User: An aspartate on a helix of my target, a SWIM-type domain-containing protein from Eumalacostraca, pairs with an arginine of my nanobody.

Target: MNKCPDVAAVLEGLLQVVKVEYQSSGQLSSEVLHSLHLLHGQSLLNALDLIDSKKVTKVISSSGRWVYQVTGSSGTPYVCLPNSIFCQCPAFKYAVVKRRDSVMCKHVLAAHLSTAMGTNEEKNVSDEYIMDILAHMD

Starting nanobody: QVQLQESGGGLVQPGGSLRLSCAASGTLSGSYSMGWYRQAPGKERELVASIRSPSYALYAESVEGRFTISRDNVKNTLYLQMNSLKPEDTAMYYCRDMDSGSWGQGTQVTVSS

The two are predicted to dock like this:
Amino acid sequence: MNKCPDVAAVLEGLLQVVKVEYQSSGQLSSEVLHSLHLLHGQSLLNALDLIDSKKVTKVISSSGRWVYQVTGSSGTPYVCLPNSIFCQCPAFKYAVVKRRDSVMCKHVLAAHLSTAMGTNEEKNVSDEYIMDILAHMD
Amino acid sequence: QVQLQESGGGLVQPGGSLRLSCAASGTLSGSYSMGWYRQAPGKERELVASIRSPSYALYAESVEGRFTISRDNVKNTLYLQMNSLKPEDTAMYYCRDMDSGSWGQGTQVTVSS
Repeated sequence: MNKCPDVAAVLEGLLQVVKVEYQSSGQLSSEVLHSLHLLHGQSLLNALDLIDSKKVTKVISSSGRWVYQVTGSSGTPYVCLPNSIFCQCPAFKYAVVKRRDSVMCKHVLAAHLSTAMGTNEEKNVSDEYIMDILAHMD
Repeated sequence: QVQLQESGGGLVQPGGSLRLSCAASGTLSGSYSMGWYRQAPGKERELVASIRSPSYALYAESVEGRFTISRDNVKNTLYLQMNSLKPEDTAMYYCRDMDSGSWGQGTQVTVSS
């Protein structure tokens, strides 16, 4: 079930807890980690690795348009859209959309968690730069 | 910034066990994010286990149930207990302090009959 409201609501609530906890202590509690692990399984391990390796970048323009670029282990940068489960990676296409084996790929999970944790790398760009990225997506 | 040194690798038969150690020199102040990675010949380095907060462990599917990550903060040492070893576990194993980004030099694990 791809856009189940119950799963989306649970994830949104967990991201708020992540934001509050991380801002106050600089850590994620075992309770939050366990809840994320139940939802995401093996993707959590890899998403946290992307965050720890500073592979999540928020690319933002002066008009406030933005996307995520998340660099995988192979060095390939994938674009993830804001407020979305969309990602350019093969796992989004096959595991999330086609097979429905996962709620989201590790790149989107890393982007959401990193945003809640306030740990994104940031890159300020022109509006034209963002439009070029969007024009070259599928 | 810490310096990390792995030990405990070696040659072992399938089904055997090894315990890897990673000694840290310097202060591990406040850091609770550490992990073990491995790299087989011709493959990318992959994260196999991490430990976060005081004791929450996460594992790759390929090793879950067989490997156990732990640490001793008094000794500044990270451990990986590897049981039921398989030939596909053959790799160079590295420990990492994920907060600082520091890597150890690696220890070879070879599982062969």

How should I read the swaps?

Advisor: That aspartate is target D52; numbering runs sequentially along each chain, without an antibody scheme. Each variant is compared with the parent, the best design so far. All structures and outcomes here are model predictions, untested by experiment.

User: In CDR1, Y32 rests against target Q27. What does Y32W do?

Advisor: The modelled interface improves, so W32 is carried forward. It only grazes Q27, but binder G30 and S55 gain hydrogen bonds to target Q27 and S30, while E64 loses its bond to target Q42. The larger ring may help indirectly by repositioning the loops.

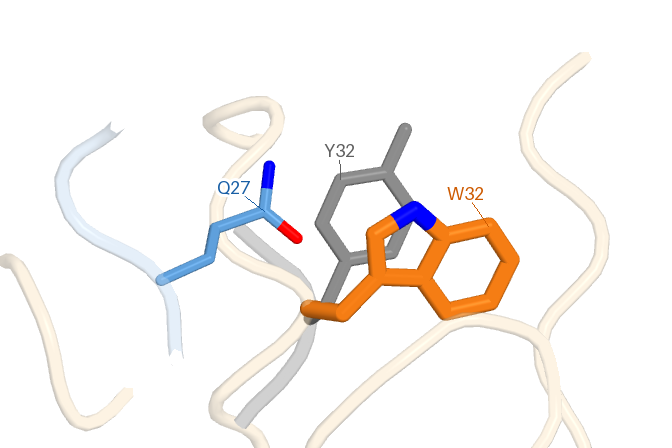
Y32W near target Q27, with the old side chain gray, the new one orange and target residues blue. Here and below, any dashes link polar atoms that lie close in one sampled model; the text counts only contacts that most of the models share.

User: In CDR2, R52 makes the salt bridge to target D52 and lies against L33 and L48. What about R52I?

Advisor: Predicted affinity falls sharply, and no reliable pose emerges. Isoleucine lacks the charge and is probably too short to cover those leucines.

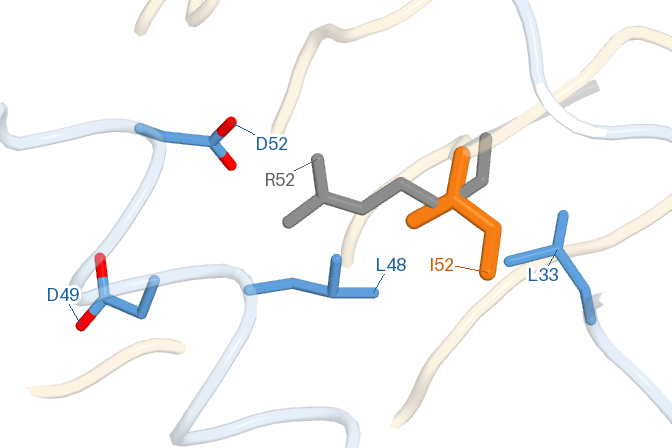
R52I laid onto the parent's pose, near target L33, L48 and D52.

User: And P54E+Y56F, both in CDR2? P54 has no stable contact, while Y56 meets target S30, L33 and H34 and hydrogen-bonds to H34 and H37.

Advisor: This variant underperforms in silico. E54 finds no lasting partner, and F56 touches L33 and both histidines without hydrogen bonds. Binder S53 and S55 also lose their bonds to target S30. Either swap could be responsible.

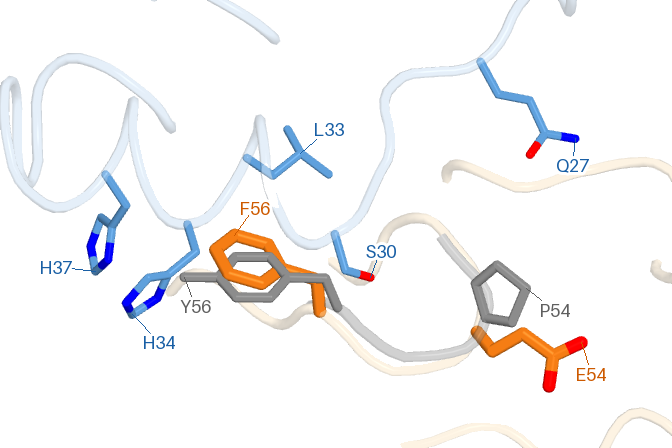
P54E+Y56F with target S30, L33, H34 and H37.

User: Y59 in CDR2 brushes target Q42 and L45, and R96 in CDR3 hydrogen-bonds to target S53. How does Y59F+R96E fare?

Advisor: The modelled interaction gets much weaker, with no dependable pose. Glutamate near target D49 and D52 may be repelled, though the swaps aren't separated here.

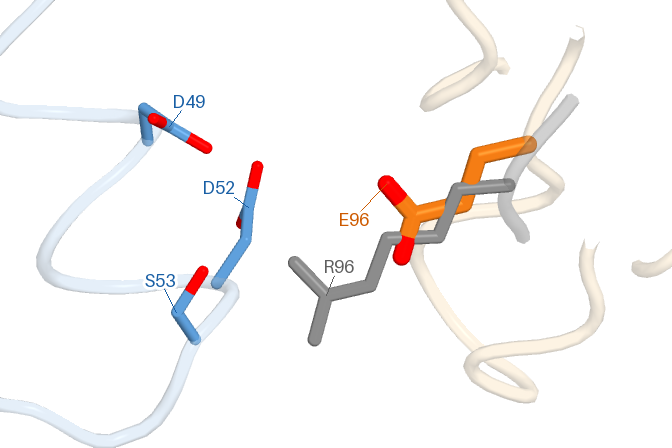
R96E near target D49, D52 and S53.

User: What if Y56T replaces the ring beside the target histidines?

Advisor: It is predicted to bind far more weakly. T56 still touches target S30, L33 and H34 and hydrogen-bonds to S30, but the histidine bonds vanish and several other contacts loosen. Threonine seems too small for this surface.

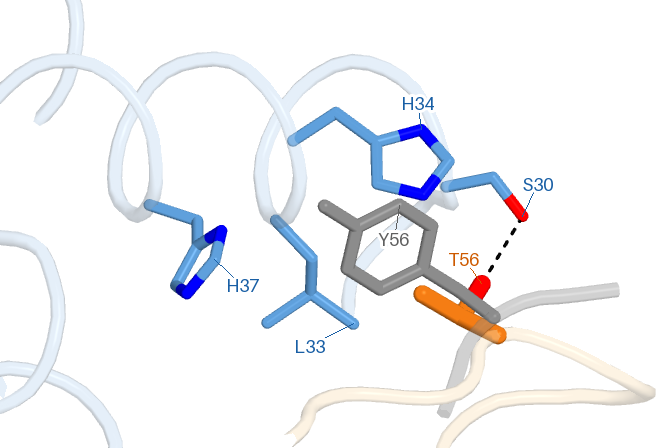
Y56T with target S30, L33, H34 and H37.

User: Take L28I+S55D+M98S, spanning all three CDRs. Binder L28 has no regular contact, S55 hydrogen-bonds to target S30, and M98 leans on target D52.

Advisor: Predicted affinity rises, making this the parent. S98 adds a hydrogen bond to D52, I28 stays uninvolved, D55 only skims S30, and R96 loses its bond to target S53. A hydroxyl plausibly suits the aspartate better than methionine, but no swap can take sole credit.

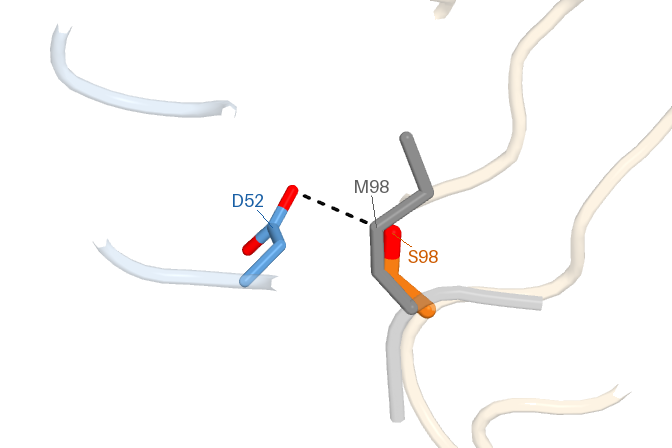
M98S beside target D52.

User: What about R52Y+P54E? R52 still holds the salt bridge and both target leucines, and P54 still lacks a partner.

Advisor: The pair outperforms the parent in silico and is kept. Y52 covers target L33 and L48 without the salt bridge. E54 now meets target S29 and hydrogen-bonds to the side chain and backbone of S30, while W32 settles against target Y22, Q27 and L28. These gains apparently outweigh the losses, which include the bonds from binder S53 to S30 and S98 to D52.

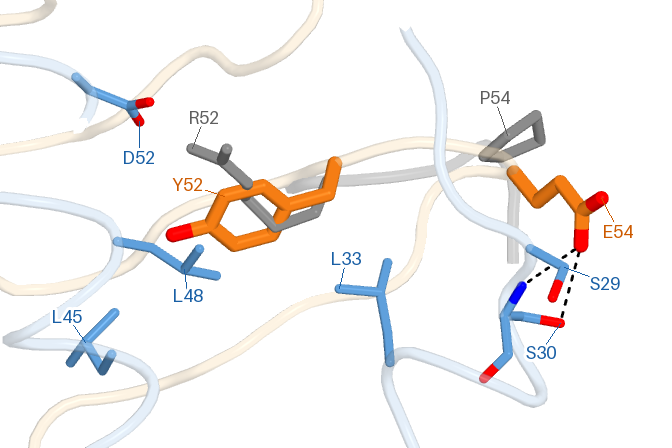
R52Y+P54E with target S29, S30, L33, L48 and D52.

User: S33 in CDR1 hydrogen-bonds to target D52, Y52 covers the leucines, and E54 holds target S30. What follows from S33D+Y52I+E54Y?

Advisor: The modelled interface deteriorates badly, leaving no trustworthy pose. Each swap is suspect: D33 would face a like charge, I52 has less reach, and Y54 lacks the carboxylate.

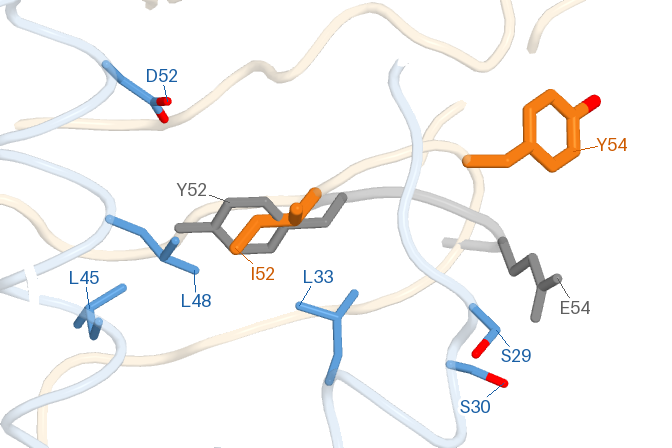
Y52I and E54Y laid onto the parent's pose, near target S29, S30, L33 and L48.

User: Y56H puts a different ring against target L33, H34 and H37. What happens?

Advisor: Predicted affinity drops steeply, and the pose becomes uncertain. A smaller, more polar ring probably fills this patch poorly.

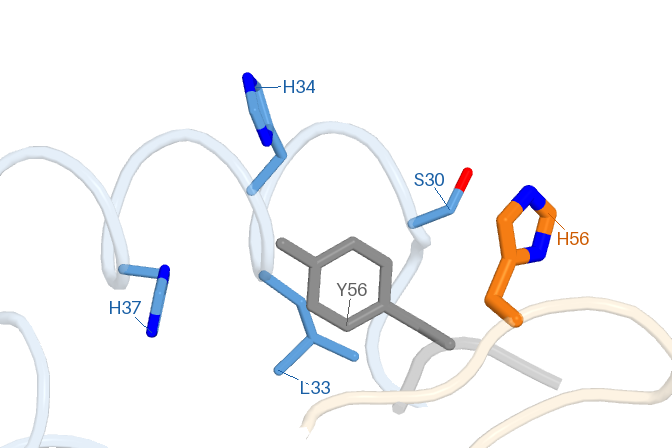
Y56H near target L33, H34 and H37.

User: And S33Q+S50N+L58N? S33 bonds to target D52; in CDR2, S50 grazes target L45 and L58 nestles against H37, L44 and L45.

Advisor: It underperforms heavily in silico, with no convincing pose. N58 would put a polar amide on a greasy patch, and Q33 and N50 may crowd the interface, but their shares are unknown.

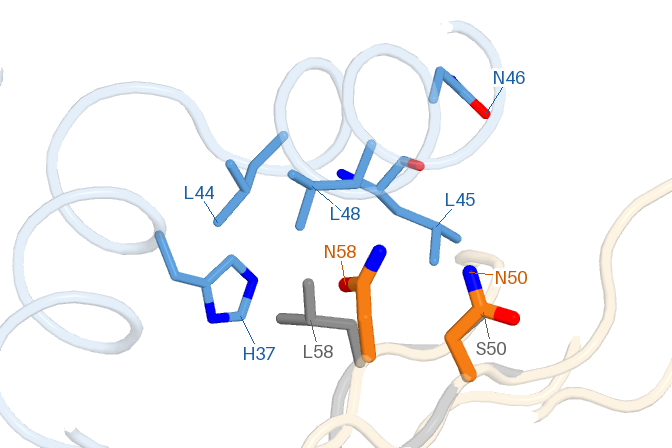
S50N and L58N laid onto the parent's pose, near target H37, L44 and L45.

User: Y52F+Y56F removes the hydroxyls from the rings on the target's leucines and histidines. How does that go?

Advisor: The modelled interaction becomes much weaker. Both rings keep their packing, but the histidine bonds go, as do binder S33's bond to target D52, E44's to target S73 and W32's contact with Q27. W32 gains target L48 and R96 a salt bridge to D52, so the contacts don't fully explain so large a drop.

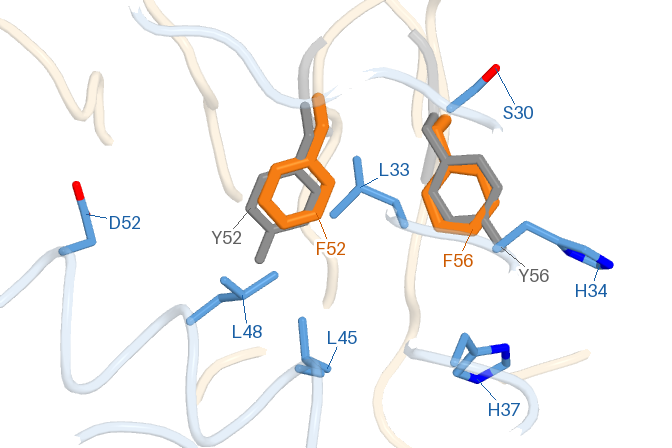
Y52F+Y56F with target L33, H34, H37 and L48.

User: And Y56F alone, at the tyrosine bonded to target H34 and H37?

Advisor: Predicted affinity is essentially unchanged, and the parent stays. F56 still lies on target S30, L33 and H34, though the histidine bonds and E44's bond to S73 disappear. The ring seems to matter more than its hydroxyl, which points to Y52F, or the combination, in the previous variant.

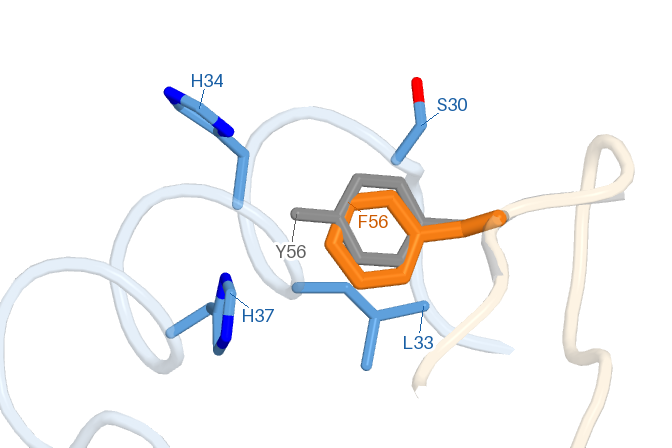
Y56F with target S30, L33, H34 and H37.

User: Y59 now hydrogen-bonds to target Q42 through its backbone. What does Y59F alone do?

Advisor: It performs about level in silico, so Y59 remains. F59 keeps the bond, which needs no hydroxyl. That makes R96E the likelier cause of the earlier collapse, although the parent differed.

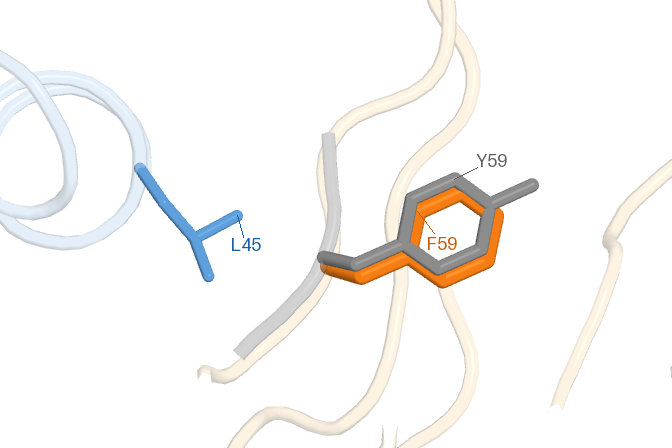
Y59F beside target L45.

User: Binder S53 touches target Q27 and hydrogen-bonds to it and to the backbone of target L28. What about S53L?

Advisor: This one is predicted to bind more weakly. L53 touches both residues but bonds to neither. G30 loses its bond to Q27, and E54 loses its hold on S29 and the S30 backbone. Leucine's bulk may push the target loop away.

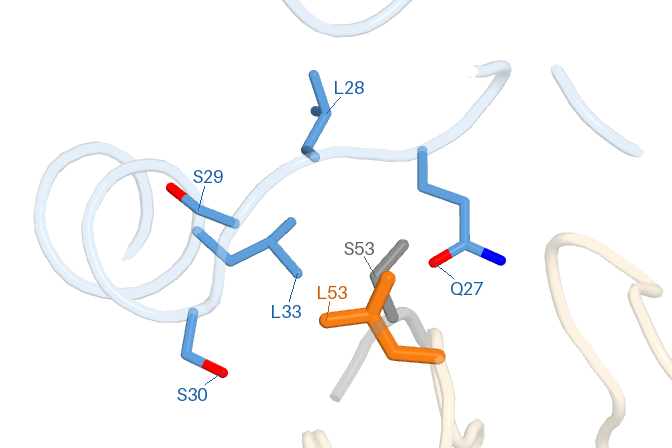
S53L with target Q27, L28, S29 and S30.

User: And S53L+L58I, changing both that serine and the leucine on target H37, L44 and L45?

Advisor: The modelled interface deteriorates severely, and no credible pose remains. This exceeds the cost of S53L alone, suggesting that isoleucine's branching fits poorly, at least alongside L53.

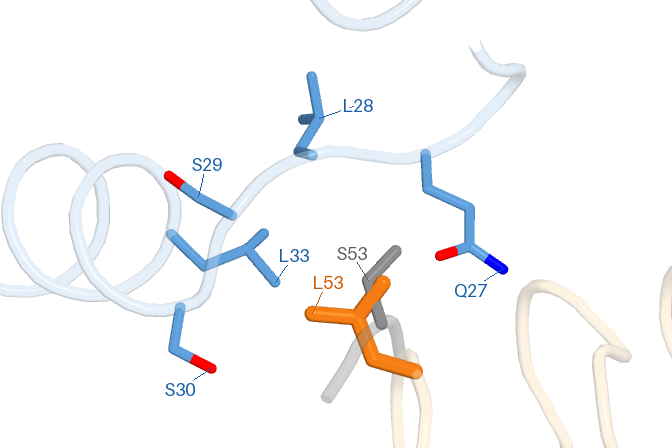
S53L near target Q27, L28 and S30.

User: What about W32Y+Y52R+Y56F? W32 touches target Y22, Q27, L28 and M117 and hydrogen-bonds to D52, Y52 covers the leucines, and Y56 bonds to the histidines.

Advisor: Predicted affinity falls. R52 restores the salt bridge and F56 packs without hydrogen bonds, but Y32 retains only target Y22, and binder S53 trades target Q27 and L28 for S30. Losing tryptophan's broad coverage is a plausible cause, though it isn't isolated.

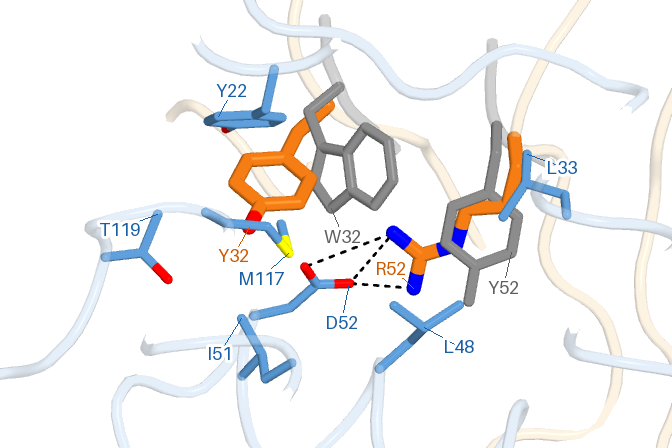
W32Y and Y52R with target Y22, L33, L48, D52 and M117.

User: Which design comes out best, and what does this target want?

Advisor: The best carries L28I+Y32W+R52Y+P54E+S55D+M98S. It has a confidently modelled interface and is predicted to bind far more tightly than the start.

Final nanobody: QVQLQESGGGLVQPGGSLRLSCAASGTISGSWSMGWYRQAPGKERELVASIYSEDYALYAESVEGRFTISRDNVKNTLYLQMNSLKPEDTAMYYCRDSDSGSWGQGTQVTVSS

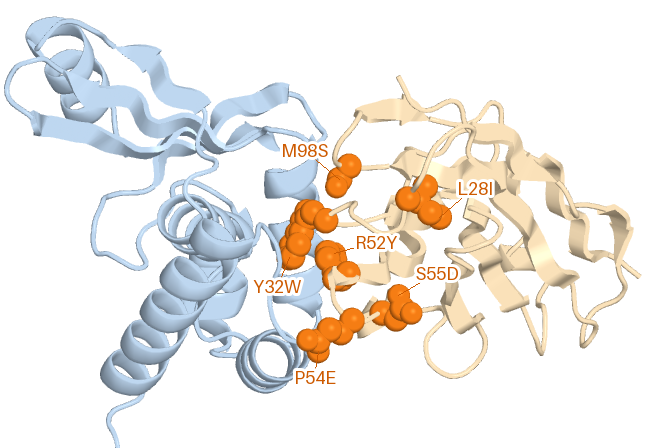
The final complex, with the target pale blue, the binder pale orange and changed side chains as orange spheres.

The predictions favor large rings on the target's nonpolar patches: W32 by Y22 and M117, Y52 over L33 and L48, and tyrosine or phenylalanine at 56 against L33 and H34. They also favor keeping L58 on target L44 and L45.

Around these, the preferred design is polar. Small binder S53 and, alongside Y52, acidic E54 hold the target loop from Q27 to S30, while S33, R96 and S98 surround target D52. A salt bridge there appears optional. Framework Y37 and L47 meet target D49, and the backbone at 59 and 61 bonds to Q42, though these contacts are little probed.

The predictions disfavor isoleucine at 52, threonine or histidine at 56, leucine at 53, and removing the hydroxyls at 52 and 56 together. Less certainly, since those swaps come only in combinations, they argue against replacing L58 or placing acids at 33 or 96, near the target's aspartates.